A tryptophan on a β-strand, flanked by acidic residues and glycine-rich loops, marked the binding site on a DUF469 family protein from Microvirga. The binder was a nanobody, altered through successive variants, each compared with the best design so far, called the reference. All structures, and every verdict on whether a change helped binding, came from computation rather than experiment.

Target sequence, possibly one domain of the protein: MNNEPCDRRSGKPLSEYVKIVADELPIDAVGLWQIVPQGRLGFGFEGEALTDFVRRCIAELLSRGAVPVVGGGESEHEWIVQRQYGSTPEEIIDNVVREWLANGARDEDPGGLWFALREYVWMPPG

Starting nanobody: EVQLVESGGGLVQAGGSLRLSCVASGITLSNFVGAWYRQPPGNERDWVATIGRRKTYYADSVKGRFTVSRDNAKNTLYLQMNSLEPEDTATYYCWDLKHNIWGQGTLVTVSS

Computed backbone of the complex, before any changes:
């Protein structure tokens, strides 16, 4: 805990940010496009440190009951689940991060992957 | 038929302003996530701004100069562009996340 990284702008410690990012879930879904730039630009992470930050944020979102999603299309739900990443938190984290790294570890945009609480999500059988 | 139609593009001198509109039909824009992207000539499409339920977000290159907003009564998404620079020259597209649909684009040319 002693020299925990802090956000360059707010001064907020990493562990506090990770909890706060998931507090958005009842209000709005949380997208990779918000997480990746926060790690890179806010905390100044790169390489493995950035990857670890992204993993920690996703782990926290999943622990709160969120699932990976994209826009829900014509359904009545805002979001639809993305089951291709697996069924366990570990599988989901590993596959999402692998895909992101394979695409050049880019800052994502809103057209990419989000995480949303199940009450907002169409959950068709896989 | 669901579609998004952008308008308001044109030729403007550097330092000028433009207001882009994106009118939706066949869907309701309400408080769901919408965004503006742009494609500079010969380049890839880049994210510009996002409006969600409660917050707005901007690419670093446009912060302080561009403002995204929404008028639910008119089913319209707006992009107010101020202090335009030649580097802002692009075709601007609006995008609706839920339906994953794009407008046709509106060309903005900023001359020096």
């Amino acid at each position: 805990m002693n020299n925990e990284p802090c956000d360059r702008r707010s001064g907020k410690p990493l562990s506090e940010y990770v909890k706060i990012v998931a507090d958005e879930l009842p209000i709005d879904a949380v997208g990779l496009w918000q997480i990746v730039p926060q790690g890179r630009l806010g905390f100044g992470f790169e390489g493995e440190a950035l990857t670890d930050f992204v993993r920690r944020c996703i782990a926290e979102l999943l622990s709160r009951g969120a699932v990976p999603v994209v826009g829900g299309g014509e359904s009545e739900h805002e979001w639809i689940v993305q089951r291709q990443y697996g069924s366990t938190p570990e599988e989901i984290i590993d596959n999402v991060v692998r895909e992101w790294l394979a695409n050049g570890a880019r800052d994502e945009d809103p057209g990419g992957l989000w995480f949303a609480l199940r009450e907002y999500v169409w959950m068709p059988p896989g | 038929e669901v579609q998004l139609v952008e308008s308001g593009g044109g030729l403007v001198q550097a330092g000028g302003s433009l207001r882009l509109s994106c009118v939706a039909s066949g869907i309701t824009l309400s408080n769901f996530v919408g965004a503006w992207y742009r494609q500079p000539p010969g380049n890839e499409r880049d994210w510009v701004a996002t409006i969600g339920r409660r917050k707005t977000y901007y690419a670093d290159s446009v912060k302080g100069r561009f403002t995204v907003s929404r008028d639910n009564a008119k089913n319209t998404l707006y992009l107010q562009m101020n202090s335009l620079e030649p580097e802002d020259t692009a075709t601007y597209y609006c995008w609706d996340l839920k339906h994953n649909i794009w407008g046709q684009g509106t060309l903005v040319t900023v001359s020096s």

Numbering runs sequentially along each chain and follows no antibody scheme. At the start, the nanobody's CDR1 lay against the target's Glu78, Trp79 and strand tryptophan, Trp114. CDR2 met the target stretch from Glu24 to Gln34, while CDR3 reached the target loops around Gly73 and Pro110.

The first variant, Phe32Gly in CDR1, ranked better and became the reference. The phenylalanine had rested against the target's Glu78 and Trp79, whereas glycine only grazed Glu78. The contacts did not explain why giving up this packing helped.

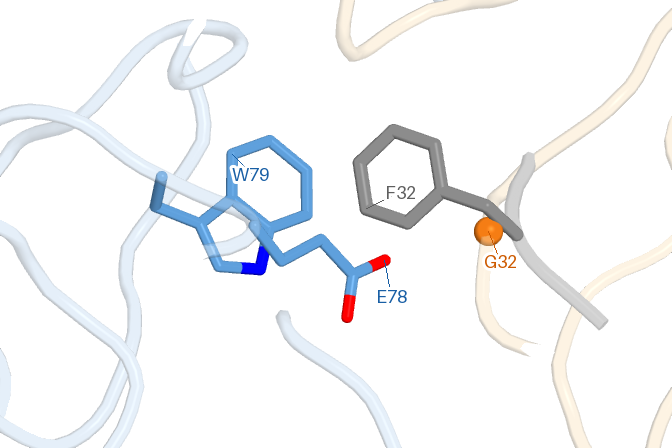
Phe32Gly beside the target's Glu78 and Trp79, with the old side chain in gray, the new residue in orange and target residues in blue. These views use one predicted model apiece and draw its polar contacts as dashes; the discussion ignores those that don't recur across predictions.

Arg53Met+His99Phe ranked far worse. In CDR2, methionine kept a backbone hydrogen bond to the target's Asp28 but lost arginine's packing there and its salt bridge to Glu78. In CDR3, phenylalanine lay more fully against the target's Gly73 and Glu74 than histidine had. Removing a positive charge from an acidic patch was the likelier cost, though the changes were not separated.

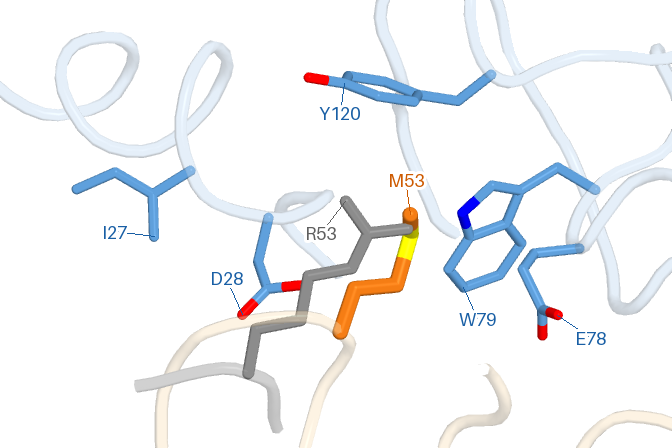
Arg53Met near the target's Ile27, Asp28 and Glu78.

Asn31Pro+Gly52Leu was superior by the score, and both changes were carried forward. Proline in CDR1 gave up a faint contact with the target's Glu78. In CDR2, where glycine had hardly reached the target's Asp28, leucine packed against both Asp28 and Trp114, and the neighboring binder Arg53 gained a salt bridge to Asp28. Filling space beside the tryptophan plausibly helped, but the credit belonged to the pair.

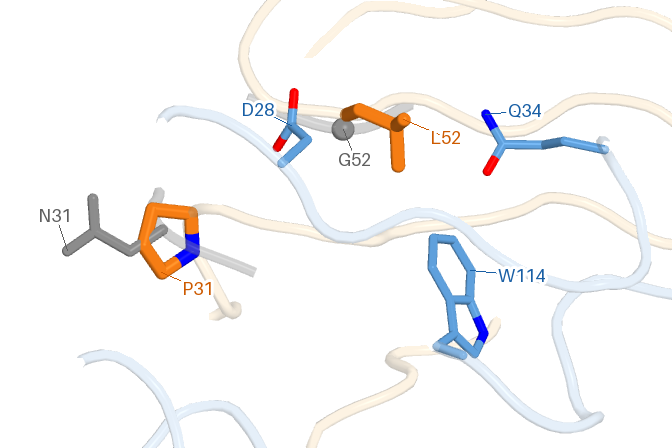
Gly52Leu and Asn31Pro, with the target's Asp28, Gln34 and Trp114.

With Leu52Tyr, the design ranked far worse and could not be placed reliably on the target. The space that leucine occupied between the target's Asp28 and Trp114 may have been too tight for a long, rigid ring.

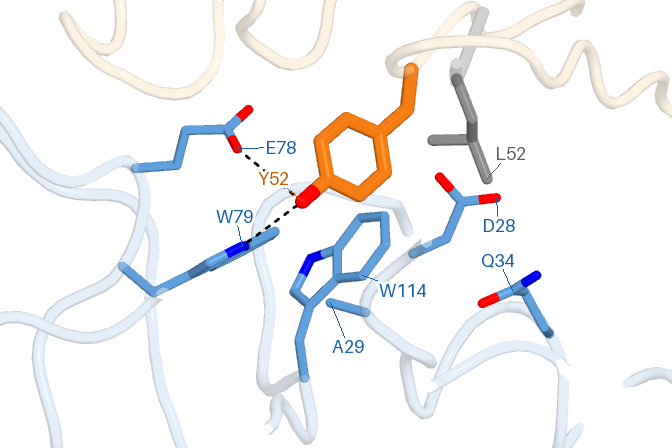
Leu52Tyr among the target's Asp28, Ala29, Trp79 and Trp114.

Leu52Gly+Lys98Arg was also far inferior, with no dependable binding geometry. Glycine removed the leucine that had packed on the target's Asp28 and Trp114. In CDR3, Lys98 had paired its backbone with the target's Gly73, hydrogen-bonded through its side chain to the backbone of Gly73 and Ser75, and leaned on Glu78. Either change could have been costly.

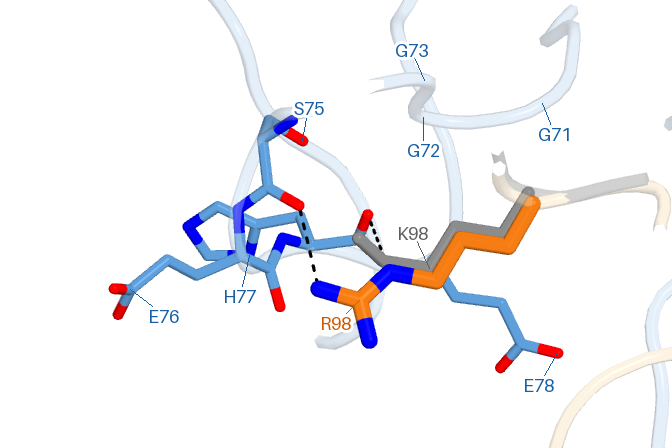
Lys98Arg beside the target loop from Gly71 to Glu78.

Arg54Lys+Trp95Ser ranked far below the reference, and its placement was uncertain. Arg54 in CDR2 had packed on the target's Ile27 and made a backbone hydrogen bond to Asp28, while Trp95 in CDR3 had covered the target's Pro110 and Gly111. Lysine preserved the charge, so trading a broad ring for a small polar group seemed the greater disturbance, although this was not isolated.

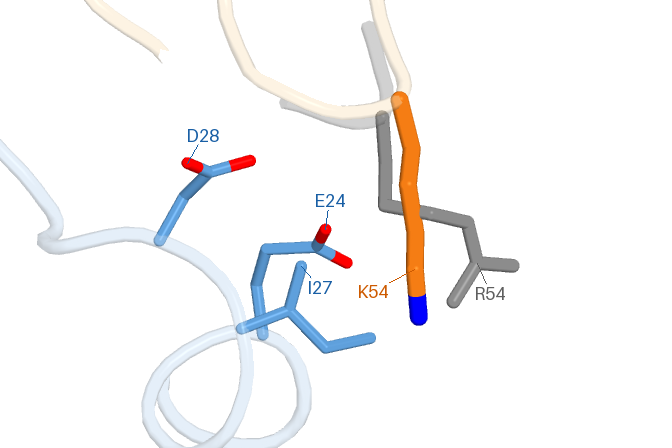
Arg54Lys, laid onto the reference pose, with the target's Glu24, Ile27 and Asp28.

Tyr57Ser, a single change in CDR2, ranked far worse and left the complex poorly defined. Tyrosine had packed against the target's helical Trp33 and Gln34 and hydrogen-bonded to Gln34. Serine also has a hydroxyl, but presumably lacked the reach and ring surface to do either job.

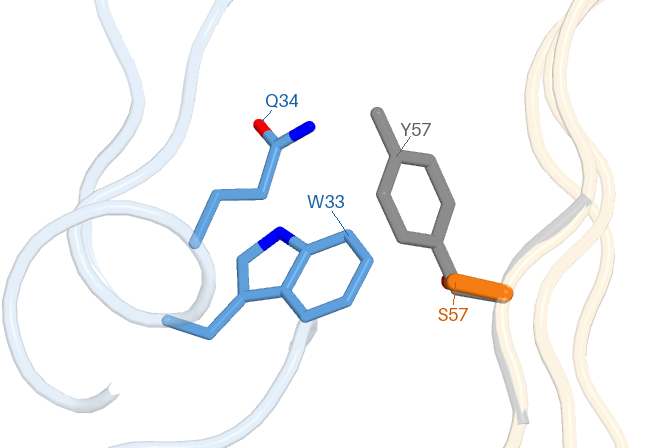
Tyr57Ser, laid onto the reference pose, beside the target's Trp33 and Gln34.

By the score, Lys98Thr was far inferior. Threonine still touched the target's Glu78 and paired its backbone with Gly73, and now with Gly72 too. The side-chain hydrogen bonds to the target's Gly73 and Ser75 were gone, however. Lysine's long, amine-tipped chain suits a loop lined with carbonyl oxygens, and backbone pairing apparently could not replace it.

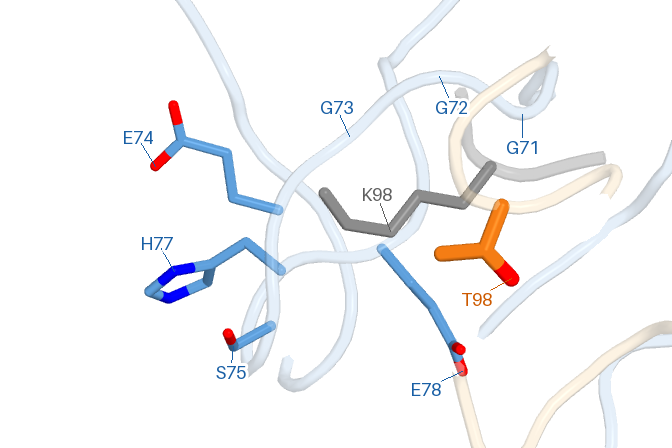
Lys98Thr with the target's Gly72, Gly73, Ser75 and Glu78.

The variant Arg54Tyr+Lys98Gly ranked far worse, and no trustworthy complex emerged. It replaced the arginine lying on the target's Ile27 and deleted the side chain that reached Gly73 and Ser75. Two positive charges facing an acidic surface disappeared together, so their contributions could not be told apart.

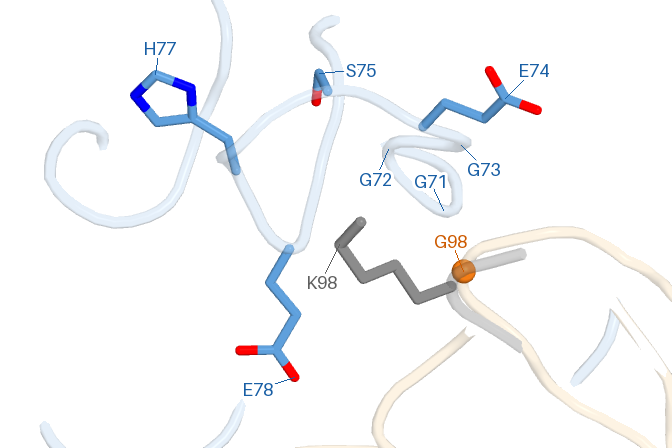
Lys98Gly, laid onto the reference pose, beside the target's Gly73, Ser75 and Glu78.

Tyr57Val+Lys98Asn likewise ranked far worse. Valine stayed against the target's Trp33 but lost both the packing and the hydrogen bond with Gln34. Asparagine paired its backbone with the target's Gly72 and Gly73 and bonded to the backbone of Glu78, replacing lysine's side-chain bonds to Gly73 and Ser75. Each shorter residue seemed to do only part of its predecessor's work.

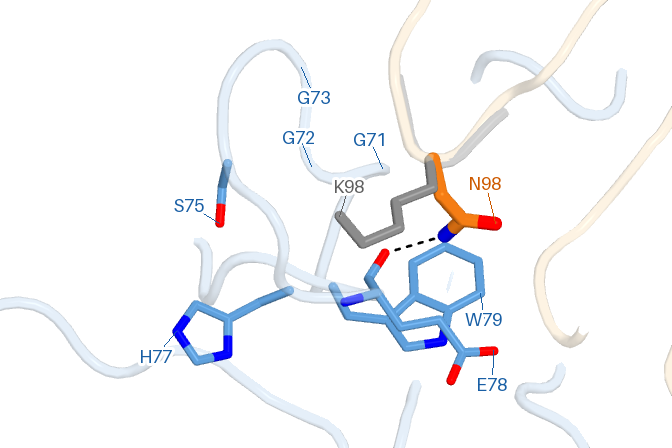
Lys98Asn with the target's Gly72, Gly73, Ser75 and Glu78.

Arg53Lys+Lys98His was inferior to the reference. Lysine at 53 kept the salt bridge to the target's Glu78 and the hydrogen bonds to Ile27 and Asp28, and added packing on Ile27, but lost the Asp28 salt bridge. Arginine's broad tip is probably better at serving two carboxylates. Histidine at 98 bonded to the target backbone at Gly72, His77 and Glu78 instead of Gly73 and Ser75.

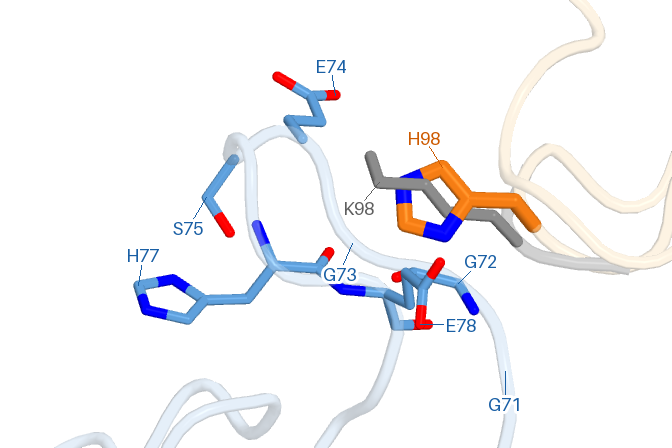
Lys98His with the target's Gly72, Gly73, His77 and Glu78.

Lys55Ala+His99Tyr ranked about level with the reference and was not adopted. Alanine in CDR2 surrendered lysine's packing and salt bridge with the target's Glu24, while tyrosine settled against Gly73 and Glu74, which histidine had at most brushed. Either both changes mattered little, or a loss and a gain cancelled.

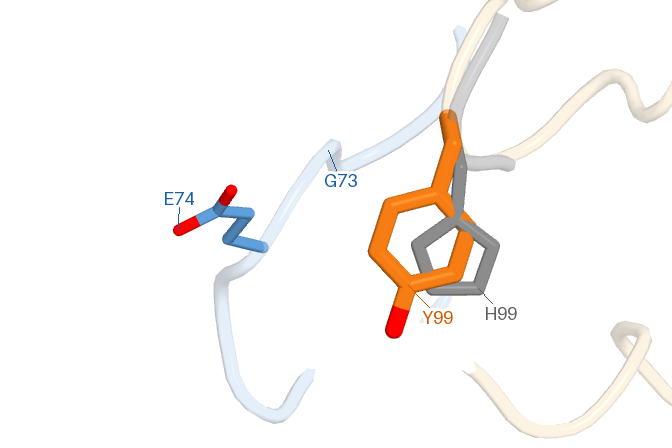
His99Tyr beside the target's Gly73 and Glu74.

On its own, Lys98Arg ranked far worse. Arginine bonded to the target backbone at Ser75 and Glu76 and packed on Glu76, abandoning Gly73 and Glu78. The binder's Gly32 gained a backbone hydrogen bond to the target's Glu78, which did not compensate. Positive charge was therefore not enough, and the loop appeared to favor lysine's compact amine, which could engage Gly73 and Ser75 together.

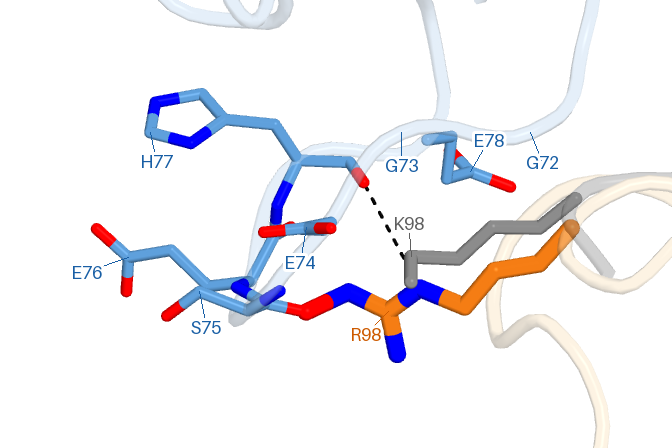
Lys98Arg with the target's Gly73, Ser75, Glu76 and Glu78.

Arg53His+Trp95Ile proved far inferior by the score and had no reliable placement. Histidine, shorter and mostly uncharged, was unlikely to bridge the target's Asp28 and Glu78 as arginine had. Isoleucine offered no flat ring to lay over the target's Pro110 and Gly111. Both were plausible causes.

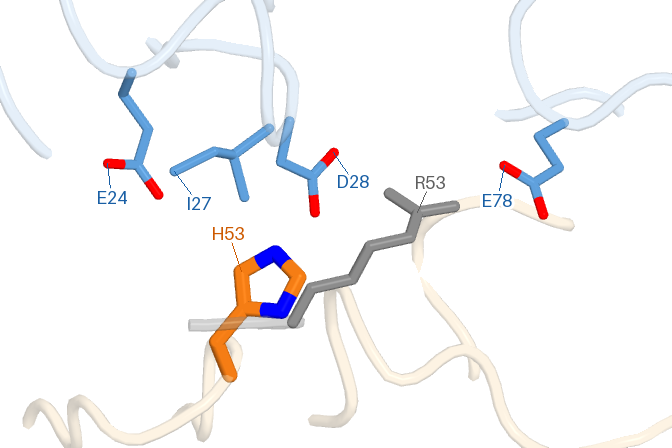
Arg53His near the target's Ile27, Asp28 and Glu78.

Leu52Ile+Leu97Phe ranked far worse, again without a well-defined complex. Both leucines had touched the target's Trp114, with Leu52 also meeting Asp28 and Leu97, in CDR3, also meeting Trp79. The replacements were still hydrophobic, which suggested a problem of shape, from earlier branching at 52, extra bulk at 97, or both.

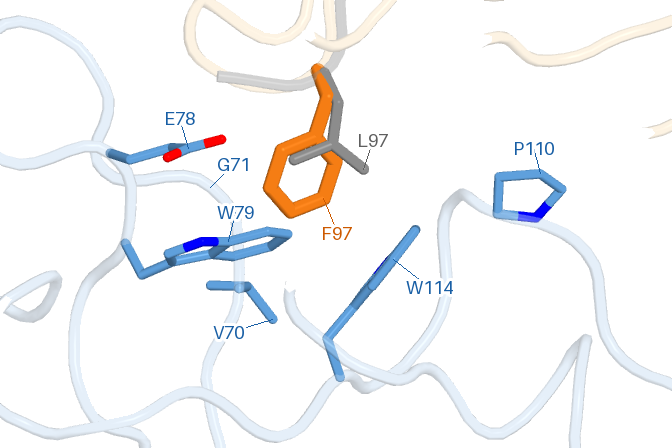
Leu97Phe, laid onto the reference pose, with the target's Trp79, Pro110 and Trp114.

Ser30Tyr+Gly32Tyr ranked better, making this CDR1 pair part of the reference. Both old residues had only skimmed the target's Glu78. Tyr30 made no lasting target contact, while Tyr32 packed against Glu78. That packing may have contributed, but removing phenylalanine from the same position had also helped, so an aromatic ring alone was no explanation, and an indirect effect of Tyr30 remained possible.

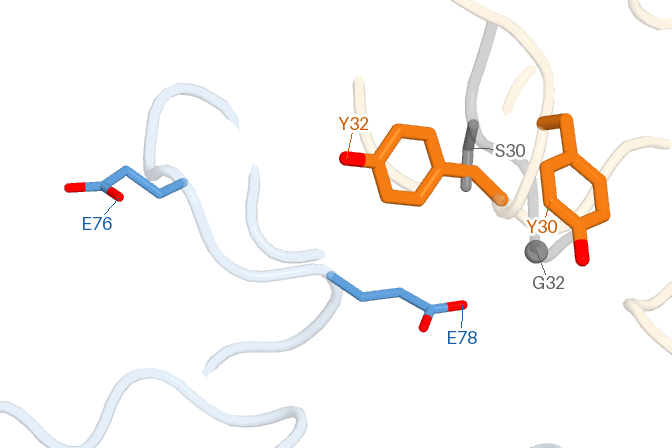
Gly32Tyr and Ser30Tyr near the target's Glu76 and Glu78.

Thr50Phe in CDR2 ranked worse than this new reference. Threonine had touched only the target's Trp33, and phenylalanine reached Pro110 and Trp114 as well. Meanwhile the binder's framework Trp47 lost its packing on Trp33, and its Trp95 lost Pro110. The larger ring seemed to win contacts by displacing well-seated neighbors.

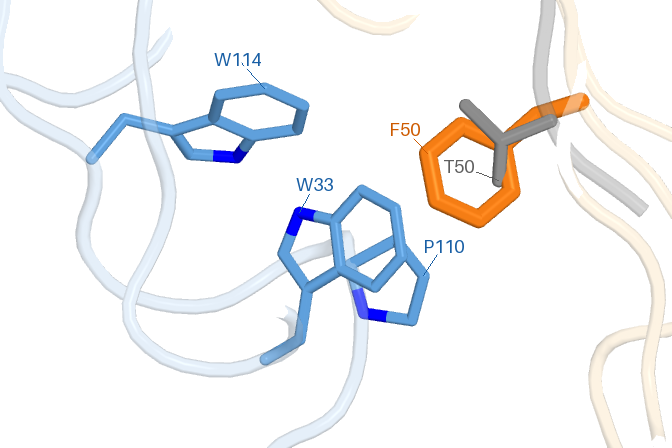
Thr50Phe among the target's Trp33, Pro110 and Trp114.

The score placed Val33Leu+Trp95Tyr far below the reference. In CDR1, leucine kept valine's contact with the target's Trp114 but exchanged Trp79 for Pro110. Tyrosine at 95 left the target's Pro110 and scarcely reached Gly111. A smaller ring probably covered this loop poorly, though the shift at binder position 33 could also have hurt.

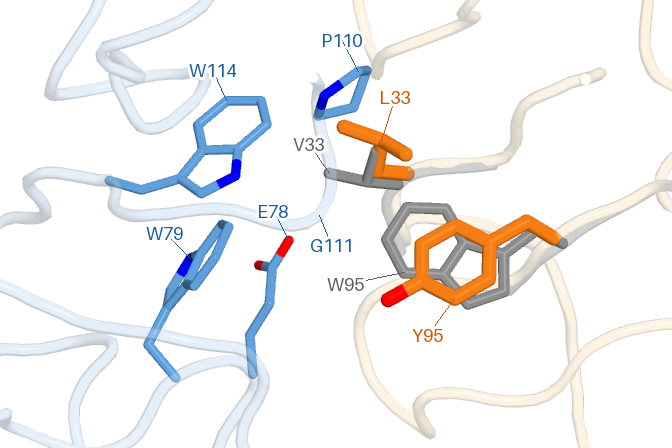
Val33Leu and Trp95Tyr with the target's Trp79, Pro110, Gly111 and Trp114.

Tyr57His+Leu97Phe ranked worse. Histidine preserved the packing on the target's Trp33 and the hydrogen bond to Gln34, but no longer packed on Gln34. Phenylalanine kept leucine's contacts with the target's Trp79 and Trp114 and added Gly71, Pro110 and Gly111. The extra contacts brought no net gain, and whether crowding at 97 or the smaller ring at 57 was responsible remained open.

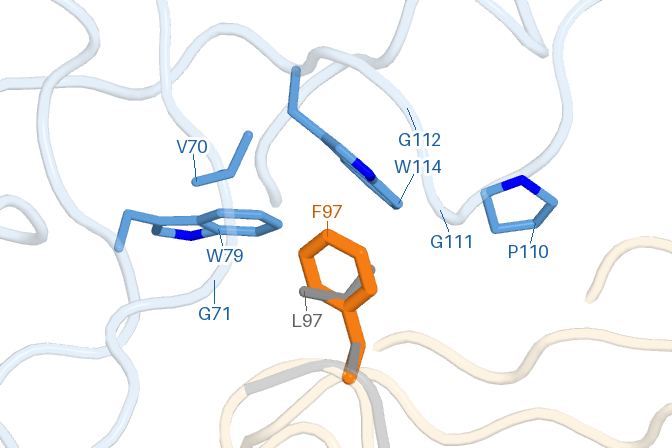
Leu97Phe with the target's Gly71, Trp79, Pro110, Gly111 and Trp114.

The best design overall carried Ser30Tyr+Asn31Pro+Phe32Tyr+Gly52Leu relative to the starting nanobody. It ranked far better than the start, and its interface was predicted with confidence.

Final nanobody: EVQLVESGGGLVQAGGSLRLSCVASGITLYPYVGAWYRQPPGNERDWVATILRRKTYYADSVKGRFTVSRDNAKNTLYLQMNSLEPEDTATYYCWDLKHNIWGQGTLVTVSS

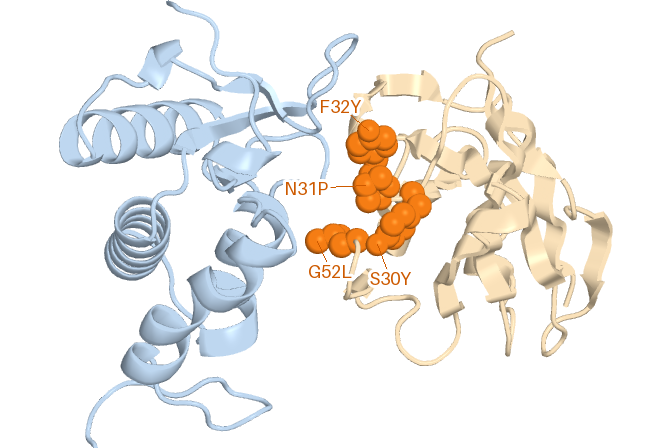
The whole final complex, with the target in pale blue, the binder in pale orange and the side chains that differ from the start as orange spheres.

For this target, the predictions favored a binder that combined precisely placed positive charges with snug hydrophobic packing. They favored lysine at binder position 98, bonded to the target backbone at Gly73 and Ser75, and tyrosine at 57 against the target's Trp33 and Gln34. They also favored leucine at 52 between the target's Asp28 and Trp114. Single changes supported all three. With evidence only from paired changes, they favored arginine at 53 bridging the target's Asp28 and Glu78, arginine at 54 on Ile27, tryptophan at 95 over Pro110 and Gly111, and Val33 and Leu97 against the target's Trp79 and Trp114.

Binder positions 30 to 32 offered room for improvement, ending as tyrosine, proline and tyrosine, while 55 and 99 tolerated a joint change. The predictions argued against replacing Lys98, even with arginine, against shrinking the rings at 57 and 95, and against crowding the target's tryptophans with large aromatic side chains at 50 or 52.